Side-chain swaps in an antibody Fv against an HMA domain-containing protein

The site on this HMA domain-containing protein from Alphaproteobacteria poses a mixed chemical problem: a binder must cover nonpolar side chains, including a proline and aromatic rings, while accommodating the serines, asparagines and glutamate among them. All structures and binding effects described here are computed, and none has been measured.

Target sequence: MSALFAAPAFAAEQVVRLEVGGLTCPSCSFIVGNSLKSVESVVIEDFAEGEDPSEGLYTVRFDDEVTSTDALIAAVEENGYPAALLEDPVSGEGS

Starting Fv: VH: QVQLVQSGAEVKKPGASVKVSCKASGYDFTSYYMNWMRQAPGQGLEWMGWINARNGGTTYADKFQGRVTFTLDTSISTAYMELSRLRSDDTAVYYCARDPEEWAEYDEGYWGQGTLVTVSS VL: DVVMTQSPLSLPVTLGQPASISCRSSQSLHEFGGIYLLHWYLQKPGQSPQLLIYLASDRASGVPDRFSGSGSGTDFTLKISRVEAEDVGVYYCMQAEYVPYTFGQGTKLEIK

Residues are numbered sequentially along each chain, not by an antibody scheme. Those labelled heavy-chain or light-chain belong to the binder, and the starting Fv serves initially as the best design so far.

Trial 1 makes the heavy-chain swaps Y33W/E102S/W103G. Heavy-chain Tyr33, in CDR-H1, rests against target Cys25 and Pro26, while in CDR-H3, Glu102 grazes target Phe30 and Trp103 lies against target Phe47. The variant should bind about as avidly as the starting Fv, which is retained. The new tryptophan also reaches target Thr24, the serine makes no lasting contact, and the glycine hydrogen-bonds through its backbone to target Ser29. These gains may offset the lost packing against target Phe47.

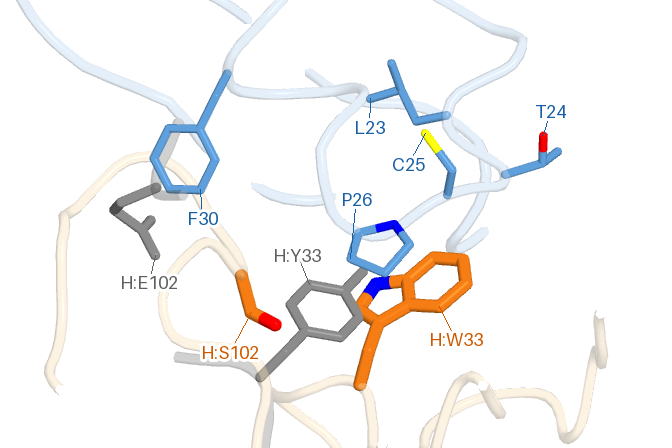
Heavy-chain Y33W and E102S near target Thr24, Cys25, Pro26 and Phe30, with old side chains in gray, new ones in orange and target residues in blue. These views use one predicted model apiece and draw its polar contacts as dashes; only those that persist from model to model count as bonds in the text.

Trial 2 introduces light-chain L37Y/Y101W. Leu37 of CDR-L1 contacts target Ser27 and Ile31, and Tyr101 of CDR-L3 brushes target Pro26 and Ser27. In this binder, the pair is predicted to reduce binding, and it is dropped. The variant cannot be placed reliably on the target, so crowding by the larger side chains is only a conjecture.

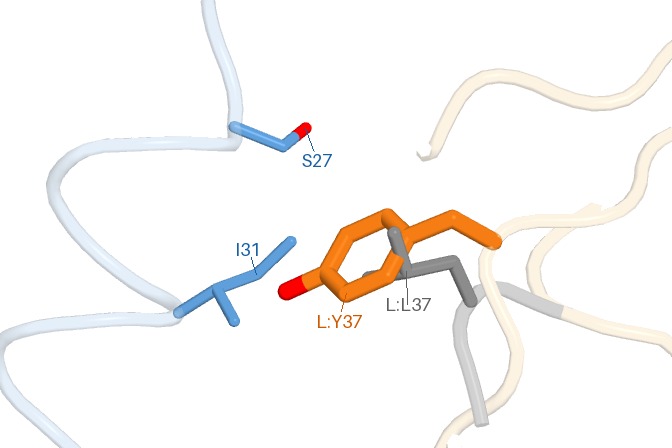
Light-chain L37Y with target Ser27 and Ile31.

Trial 3 combines heavy-chain W50F/W103N with light-chain I35S. Trp50 of CDR-H2 covers target Cys25 and Pro26, heavy-chain Trp103 meets target Phe47, and Ile35 of CDR-L1 touches target Asn34. Predicted binding strength seems lower than for the starting Fv, which stays. No dependable bound arrangement emerges. All three swaps remove nonpolar surface, a plausible cost that cannot be assigned to any one of them.

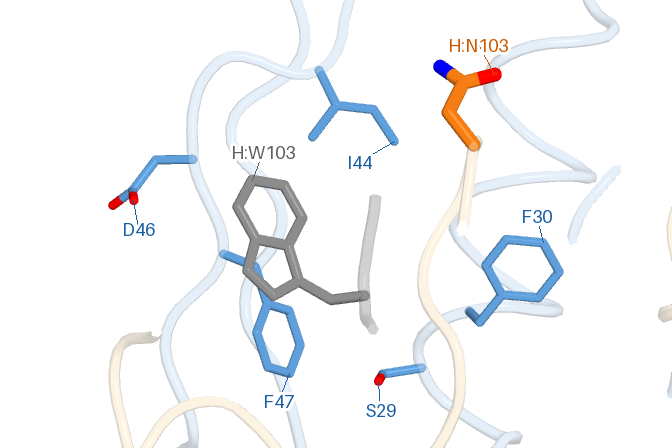
Heavy-chain W103N, with the variant laid onto the earlier design's pose, near target Ser29, Phe30 and Phe47.

Trial 4 tests heavy-chain Y33F/E101F/E102Y. The original tyrosine sits against target Cys25 and Pro26, and both CDR-H3 glutamates only skim target Phe30. Introducing these swaps greatly raises the predicted affinity, and the variant becomes the best design so far. Heavy-chain Phe33 keeps the tyrosine's contacts, heavy-chain Phe101 settles against target Ser27 and Phe30, and heavy-chain Tyr102 finds no steady partner. Replacing a carboxylate with a ring beside target Phe30 is a likely source of the gain, although that swap is not tested alone.

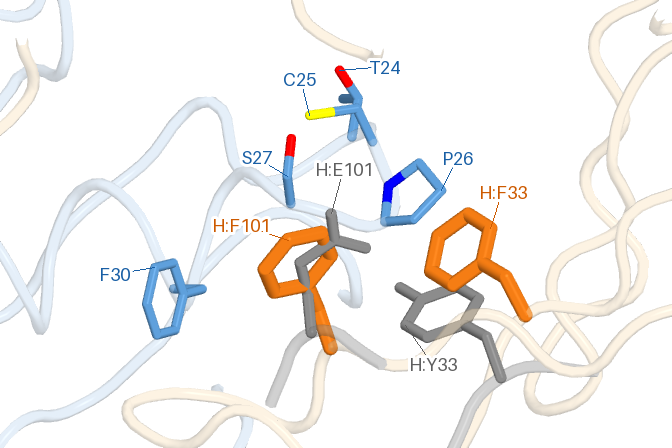
Heavy-chain Y33F and E101F with target Cys25, Pro26, Ser27 and Phe30.

Trial 5 joins heavy-chain D99V/E105M to light-chain G33Q. In CDR-H3, Asp99 lies against target Pro26 and Glu105 lightly touches target Phe30 and Lys37; in CDR-L1, the Gly33 backbone hydrogen-bonds to target Asn34. The variant is predicted to bind far less strongly than the best design so far and is set aside. Its position on the target is too uncertain for contacts to explain this. The glycine or the acidic residues may help maintain the shapes of their loops.

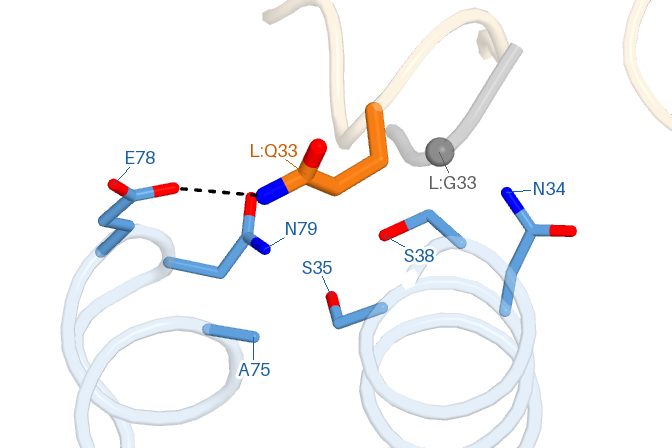
Light-chain G33Q near target Asn34, Ser35 and Asn79.

Trial 6 makes heavy-chain F33Q/A104H and light-chain Y101I. Heavy-chain Phe33 covers target Cys25 and Pro26, Ala104 of CDR-H3 grazes target Ser29, Phe30 and Lys37, and light-chain Tyr101 brushes target Pro26. In silico, affinity declines relative to the best design so far, which stands. The binder shifts, with the glutamine only skimming target Pro26 and Glu49, the histidine skimming target Phe30 and Lys37, and the isoleucine resting on target Pro26. CDR-H2 gains hydrogen bonds to target Glu49 and the Phe47 backbone, but heavy-chain Trp50 leaves target Cys25 and heavy-chain Arg54 loses its salt bridge to target Glu49. The new polar contacts apparently do not repay these losses.

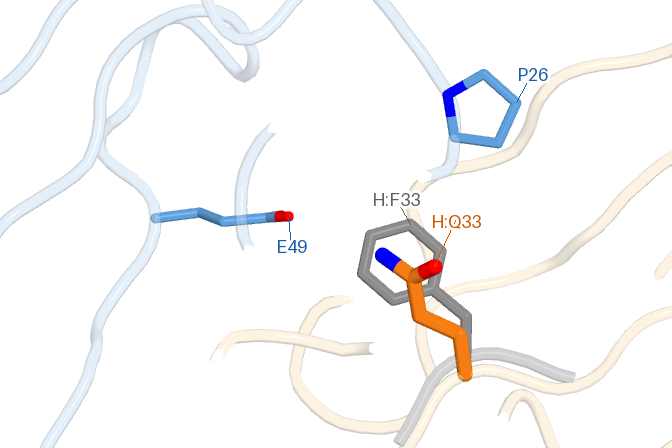
Heavy-chain F33Q, with the old binder laid onto the new pose, beside target Pro26 and Glu49.

Trial 7 alters CDR-H2 with heavy-chain R54G/N55M. The arginine lies along target Glu49 and forms a salt bridge with it, and the asparagine contacts target Pro53. This binder should bind less avidly than the best design so far and is not kept. Methionine preserves the proline contact, whereas glycine makes no stable contact, which points to the missing charge pair as the probable cause.

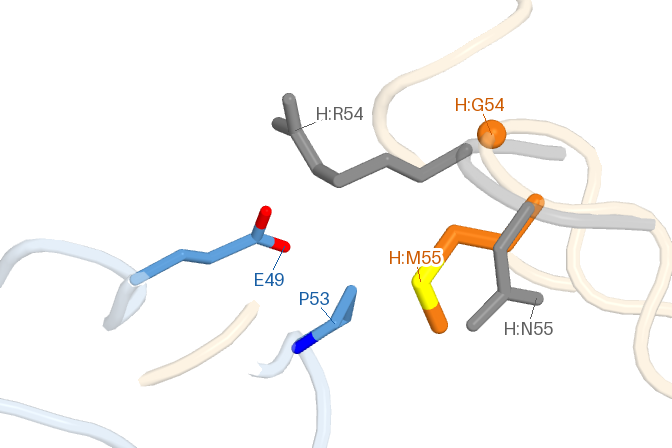
Heavy-chain R54G and N55M with target Glu49 and Pro53.

Trial 8 pairs heavy-chain W103R with light-chain F32L. The tryptophan now lies against target Asp46 and Phe47, its backbone hydrogen-bonding to target Ser29 and Phe30. The CDR-L1 phenylalanine contacts target Ile31 and Asn79, with a backbone hydrogen bond to target Asn34. Together the swaps boost predicted binding, and both are carried forward. The arginine hydrogen-bonds to the backbone of target Phe47, and the leucine retains the packing against target Ile31 and Asn79. Heavy-chain Ala104 gains a backbone hydrogen bond to target Ser29 and contact with target Phe47. CDR-H3 may thus sit more snugly, though either swap could be responsible.

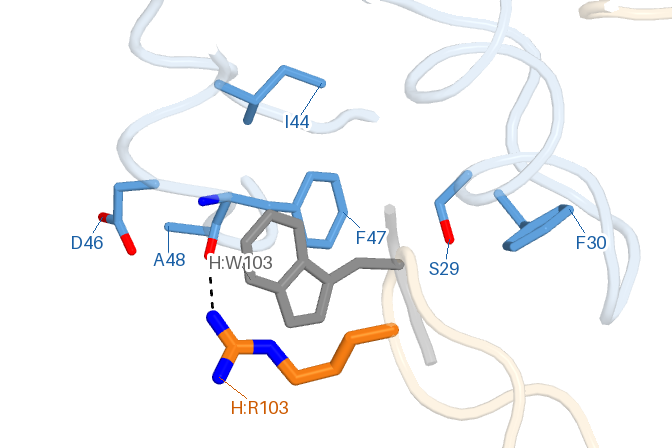
Heavy-chain W103R near target Ser29, Phe30, Asp46 and Phe47.

Trial 9 is the single swap heavy-chain A104L. The alanine touches target Ser29 and Phe47, and its backbone hydrogen-bonds to that serine. Modelled binding strength seems higher than for the best design so far, and the leucine is adopted. It no longer makes that hydrogen bond, but it touches both residues and extends to target Ile44 and Tyr58, while heavy-chain Arg103 gains a backbone-to-backbone hydrogen bond with target Phe30. The longer side chain probably fills a nonpolar recess that a methyl group leaves open.

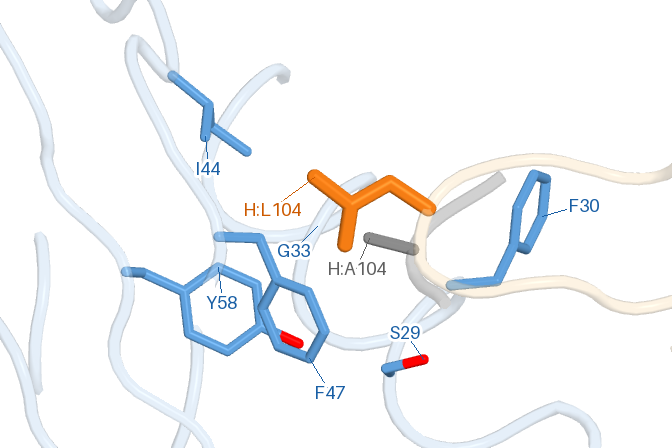
Heavy-chain A104L among target Ser29, Ile44, Phe47 and Tyr58.

Trial 10 introduces heavy-chain F33M/F101S. The first ring covers target Cys25 and Pro26, and the second spans target Pro26, Ser27 and Phe30. These swaps lower the computed affinity and are discarded. Methionine keeps the first ring's contacts. Serine touches target Ser27 and hydrogen-bonds to the backbone of target Pro26, but does not reach target Phe30. Heavy-chain Tyr106 gains packing and a hydrogen bond with target Ser27, and heavy-chain Leu104 loses target Ser29. The added hydrogen bonds appear to be a poor substitute for aromatic packing.

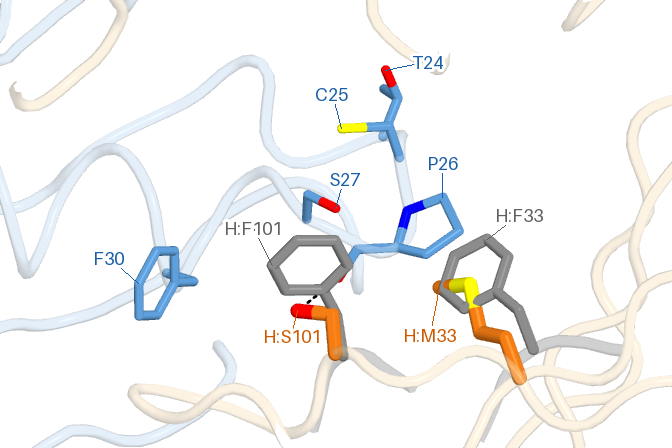
Heavy-chain F101S and F33M with target Cys25, Pro26, Ser27 and Phe30.

Trial 11 tests heavy-chain F33Y/R54Y/Y106F. The old residues respectively cover target Cys25 and Pro26, pair with target Glu49 and, from CDR-H3, lean on target Phe30. The variant is expected to bind about as strongly as the best design so far, which is unchanged. Heavy-chain Tyr33 makes the same contacts as phenylalanine, while the other two new rings only graze their partners. The contacts do not explain why losing the salt bridge has no evident cost here.

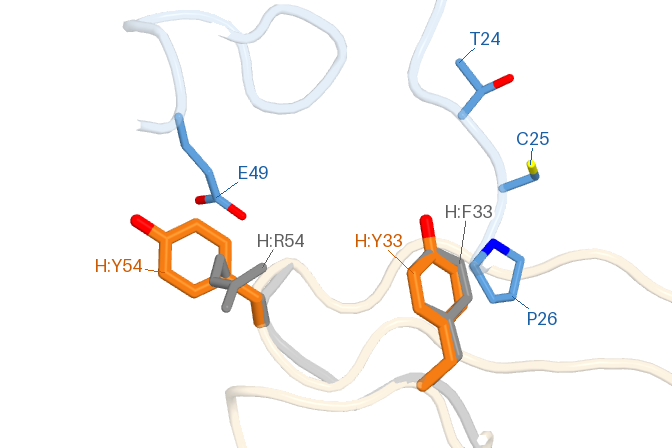
Heavy-chain F33Y and R54Y with target Cys25, Pro26 and Glu49.

Trial 12 combines heavy-chain F33W/R103G with light-chain G33A. Heavy-chain Phe33 meets target Cys25 and Pro26, and heavy-chain Arg103 hydrogen-bonds to target Ser29, Phe30 and Phe47, also resting against the last. The light-chain Gly33 backbone hydrogen-bonds to target Asn34 and Asn79. In silico, affinity falls below that of the best design so far, and the swaps are dropped. The tryptophan adds target Thr24, and the new glycine keeps its backbone bonds but gives up target Phe47. The alanine presses against target Asn34 and Ser35, retaining only the bond to target Asn79. Heavy-chain Phe101 and Leu104 lose target Pro26 and Ser29, respectively. The added methyl may hinder the close approach of CDR-L1, but its effect is not isolated.

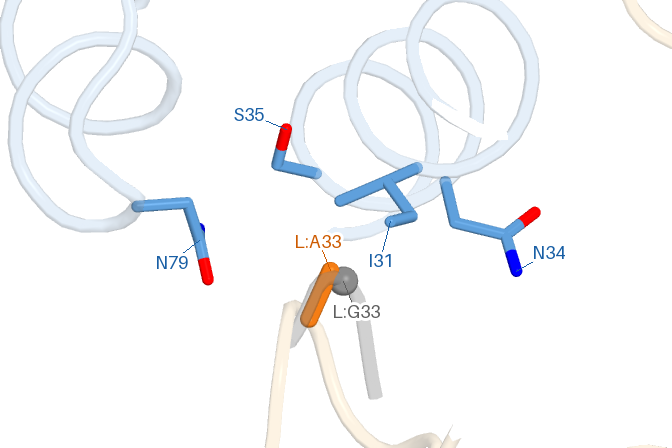
Light-chain G33A beside target Ile31, Asn34, Ser35 and Asn79.

Trial 13 makes heavy-chain L104I and light-chain L32Y. The heavy-chain leucine contacts target Ser29, Ile44, Phe47 and Tyr58, and the light-chain leucine contacts target Ile31 and Asn79. The variant should bind about as avidly as the best design so far and does not replace it. Isoleucine loses target Ile44, while tyrosine keeps its predecessor's contacts and adds a backbone hydrogen bond to target Asn34. Backbone bonds from heavy-chain Arg103 to target Ser29 and from light-chain Gly33 to target Asn79 disappear. The gains and losses may roughly cancel.

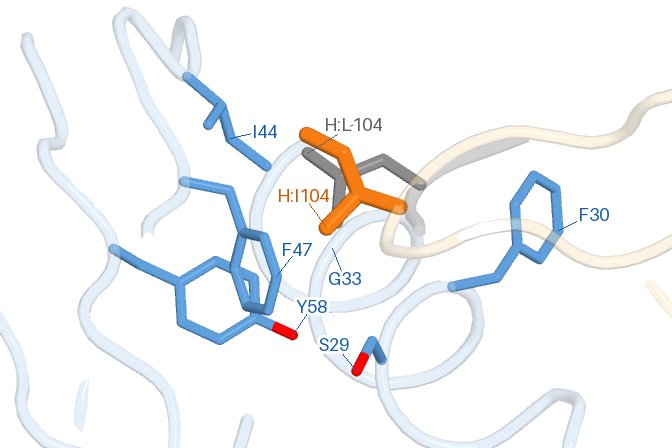
Heavy-chain L104I among target Ser29, Ile44, Phe47 and Tyr58.

Trial 14 applies heavy-chain G57D to a CDR-H2 glycine with no persistent target contact. The swap does not appreciably alter predicted binding and is not retained. The aspartate also stays clear of the target, which presumably lets its charge remain in water.

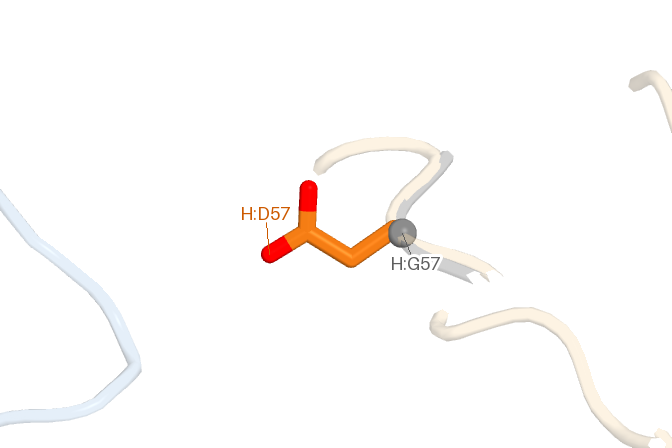
Heavy-chain G57D, with no target residue near enough to be drawn.

Trial 15 introduces heavy-chain F33Y/R103G/L104I. The phenylalanine covers target Cys25 and Pro26, the arginine engages target Ser29, Phe30 and Phe47, and the leucine sits among target Ser29, Ile44, Phe47 and Tyr58. These swaps keep the computed affinity about level, so the best design so far stands. Tyrosine and isoleucine reproduce the earlier contacts, while glycine keeps only the backbone bond to target Phe30. The arginine side chain therefore seems dispensable in this setting.

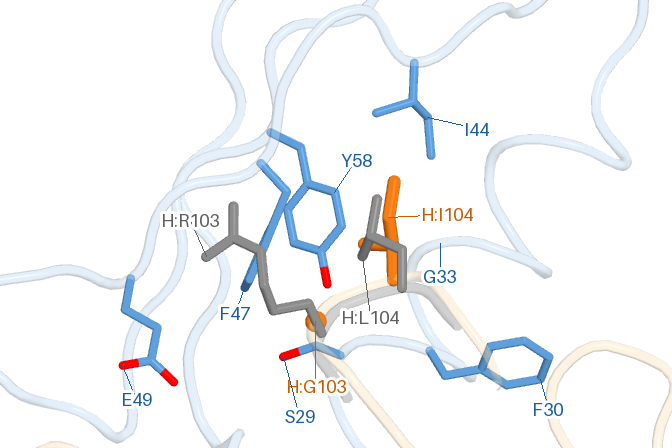
Heavy-chain L104I and R103G near target Ser29, Phe30, Ile44, Phe47 and Tyr58.

The best design overall is that of trial 9, carrying heavy-chain Y33F/E101F/E102Y/W103R/A104L and light-chain F32L. It is predicted to bind far more strongly than the starting Fv, and its interface is modelled with confidence.

Final Fv: VH: QVQLVQSGAEVKKPGASVKVSCKASGYDFTSYFMNWMRQAPGQGLEWMGWINARNGGTTYADKFQGRVTFTLDTSISTAYMELSRLRSDDTAVYYCARDPFYRLEYDEGYWGQGTLVTVSS VL: DVVMTQSPLSLPVTLGQPASISCRSSQSLHELGGIYLLHWYLQKPGQSPQLLIYLASDRASGVPDRFSGSGSGTDFTLKISRVEAEDVGVYYCMQAEYVPYTFGQGTKLEIK

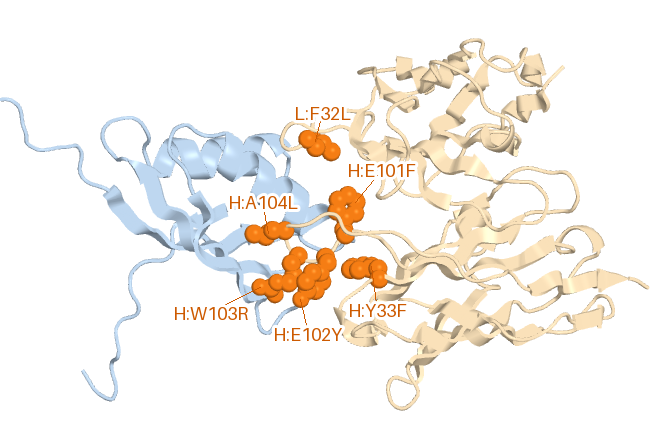
The whole final complex, with the target in pale blue, the binder in pale orange and side chains that differ from the start as orange spheres.

Against this target, the predictions favor broad nonpolar coverage by the heavy chain. Aromatic rings at heavy-chain 33 (phenylalanine or tyrosine) and 50 (tryptophan) cover target Cys25 and Pro26. Heavy-chain Phe101 joins heavy-chain Tyr106 and light-chain Leu55 around target Phe30. Heavy-chain 104 suits a branched aliphatic residue that reaches toward target Ile44, Phe47 and Tyr58, with leucine the only predicted gain traced to a single swap and isoleucine apparently tolerated. Light-chain 32 accepts leucine or tyrosine against target Ile31 and Asn79. Heavy-chain Arg54 complements target Glu49, although tyrosine is tolerated there in one combination, and heavy-chain 57 and 103 appear more permissive.

The predictions also favor keeping glycine at light-chain 33, where the backbone hydrogen-bonds to target Asn34 and Asn79. On the less certain evidence of combined swaps, they argue against glutamine at heavy-chain 33, glycine at heavy-chain 54, small polar or acidic residues at heavy-chain 101, nonpolar replacements for heavy-chain Asp99 and Glu105, and bulkier residues at light-chain 37 and 101.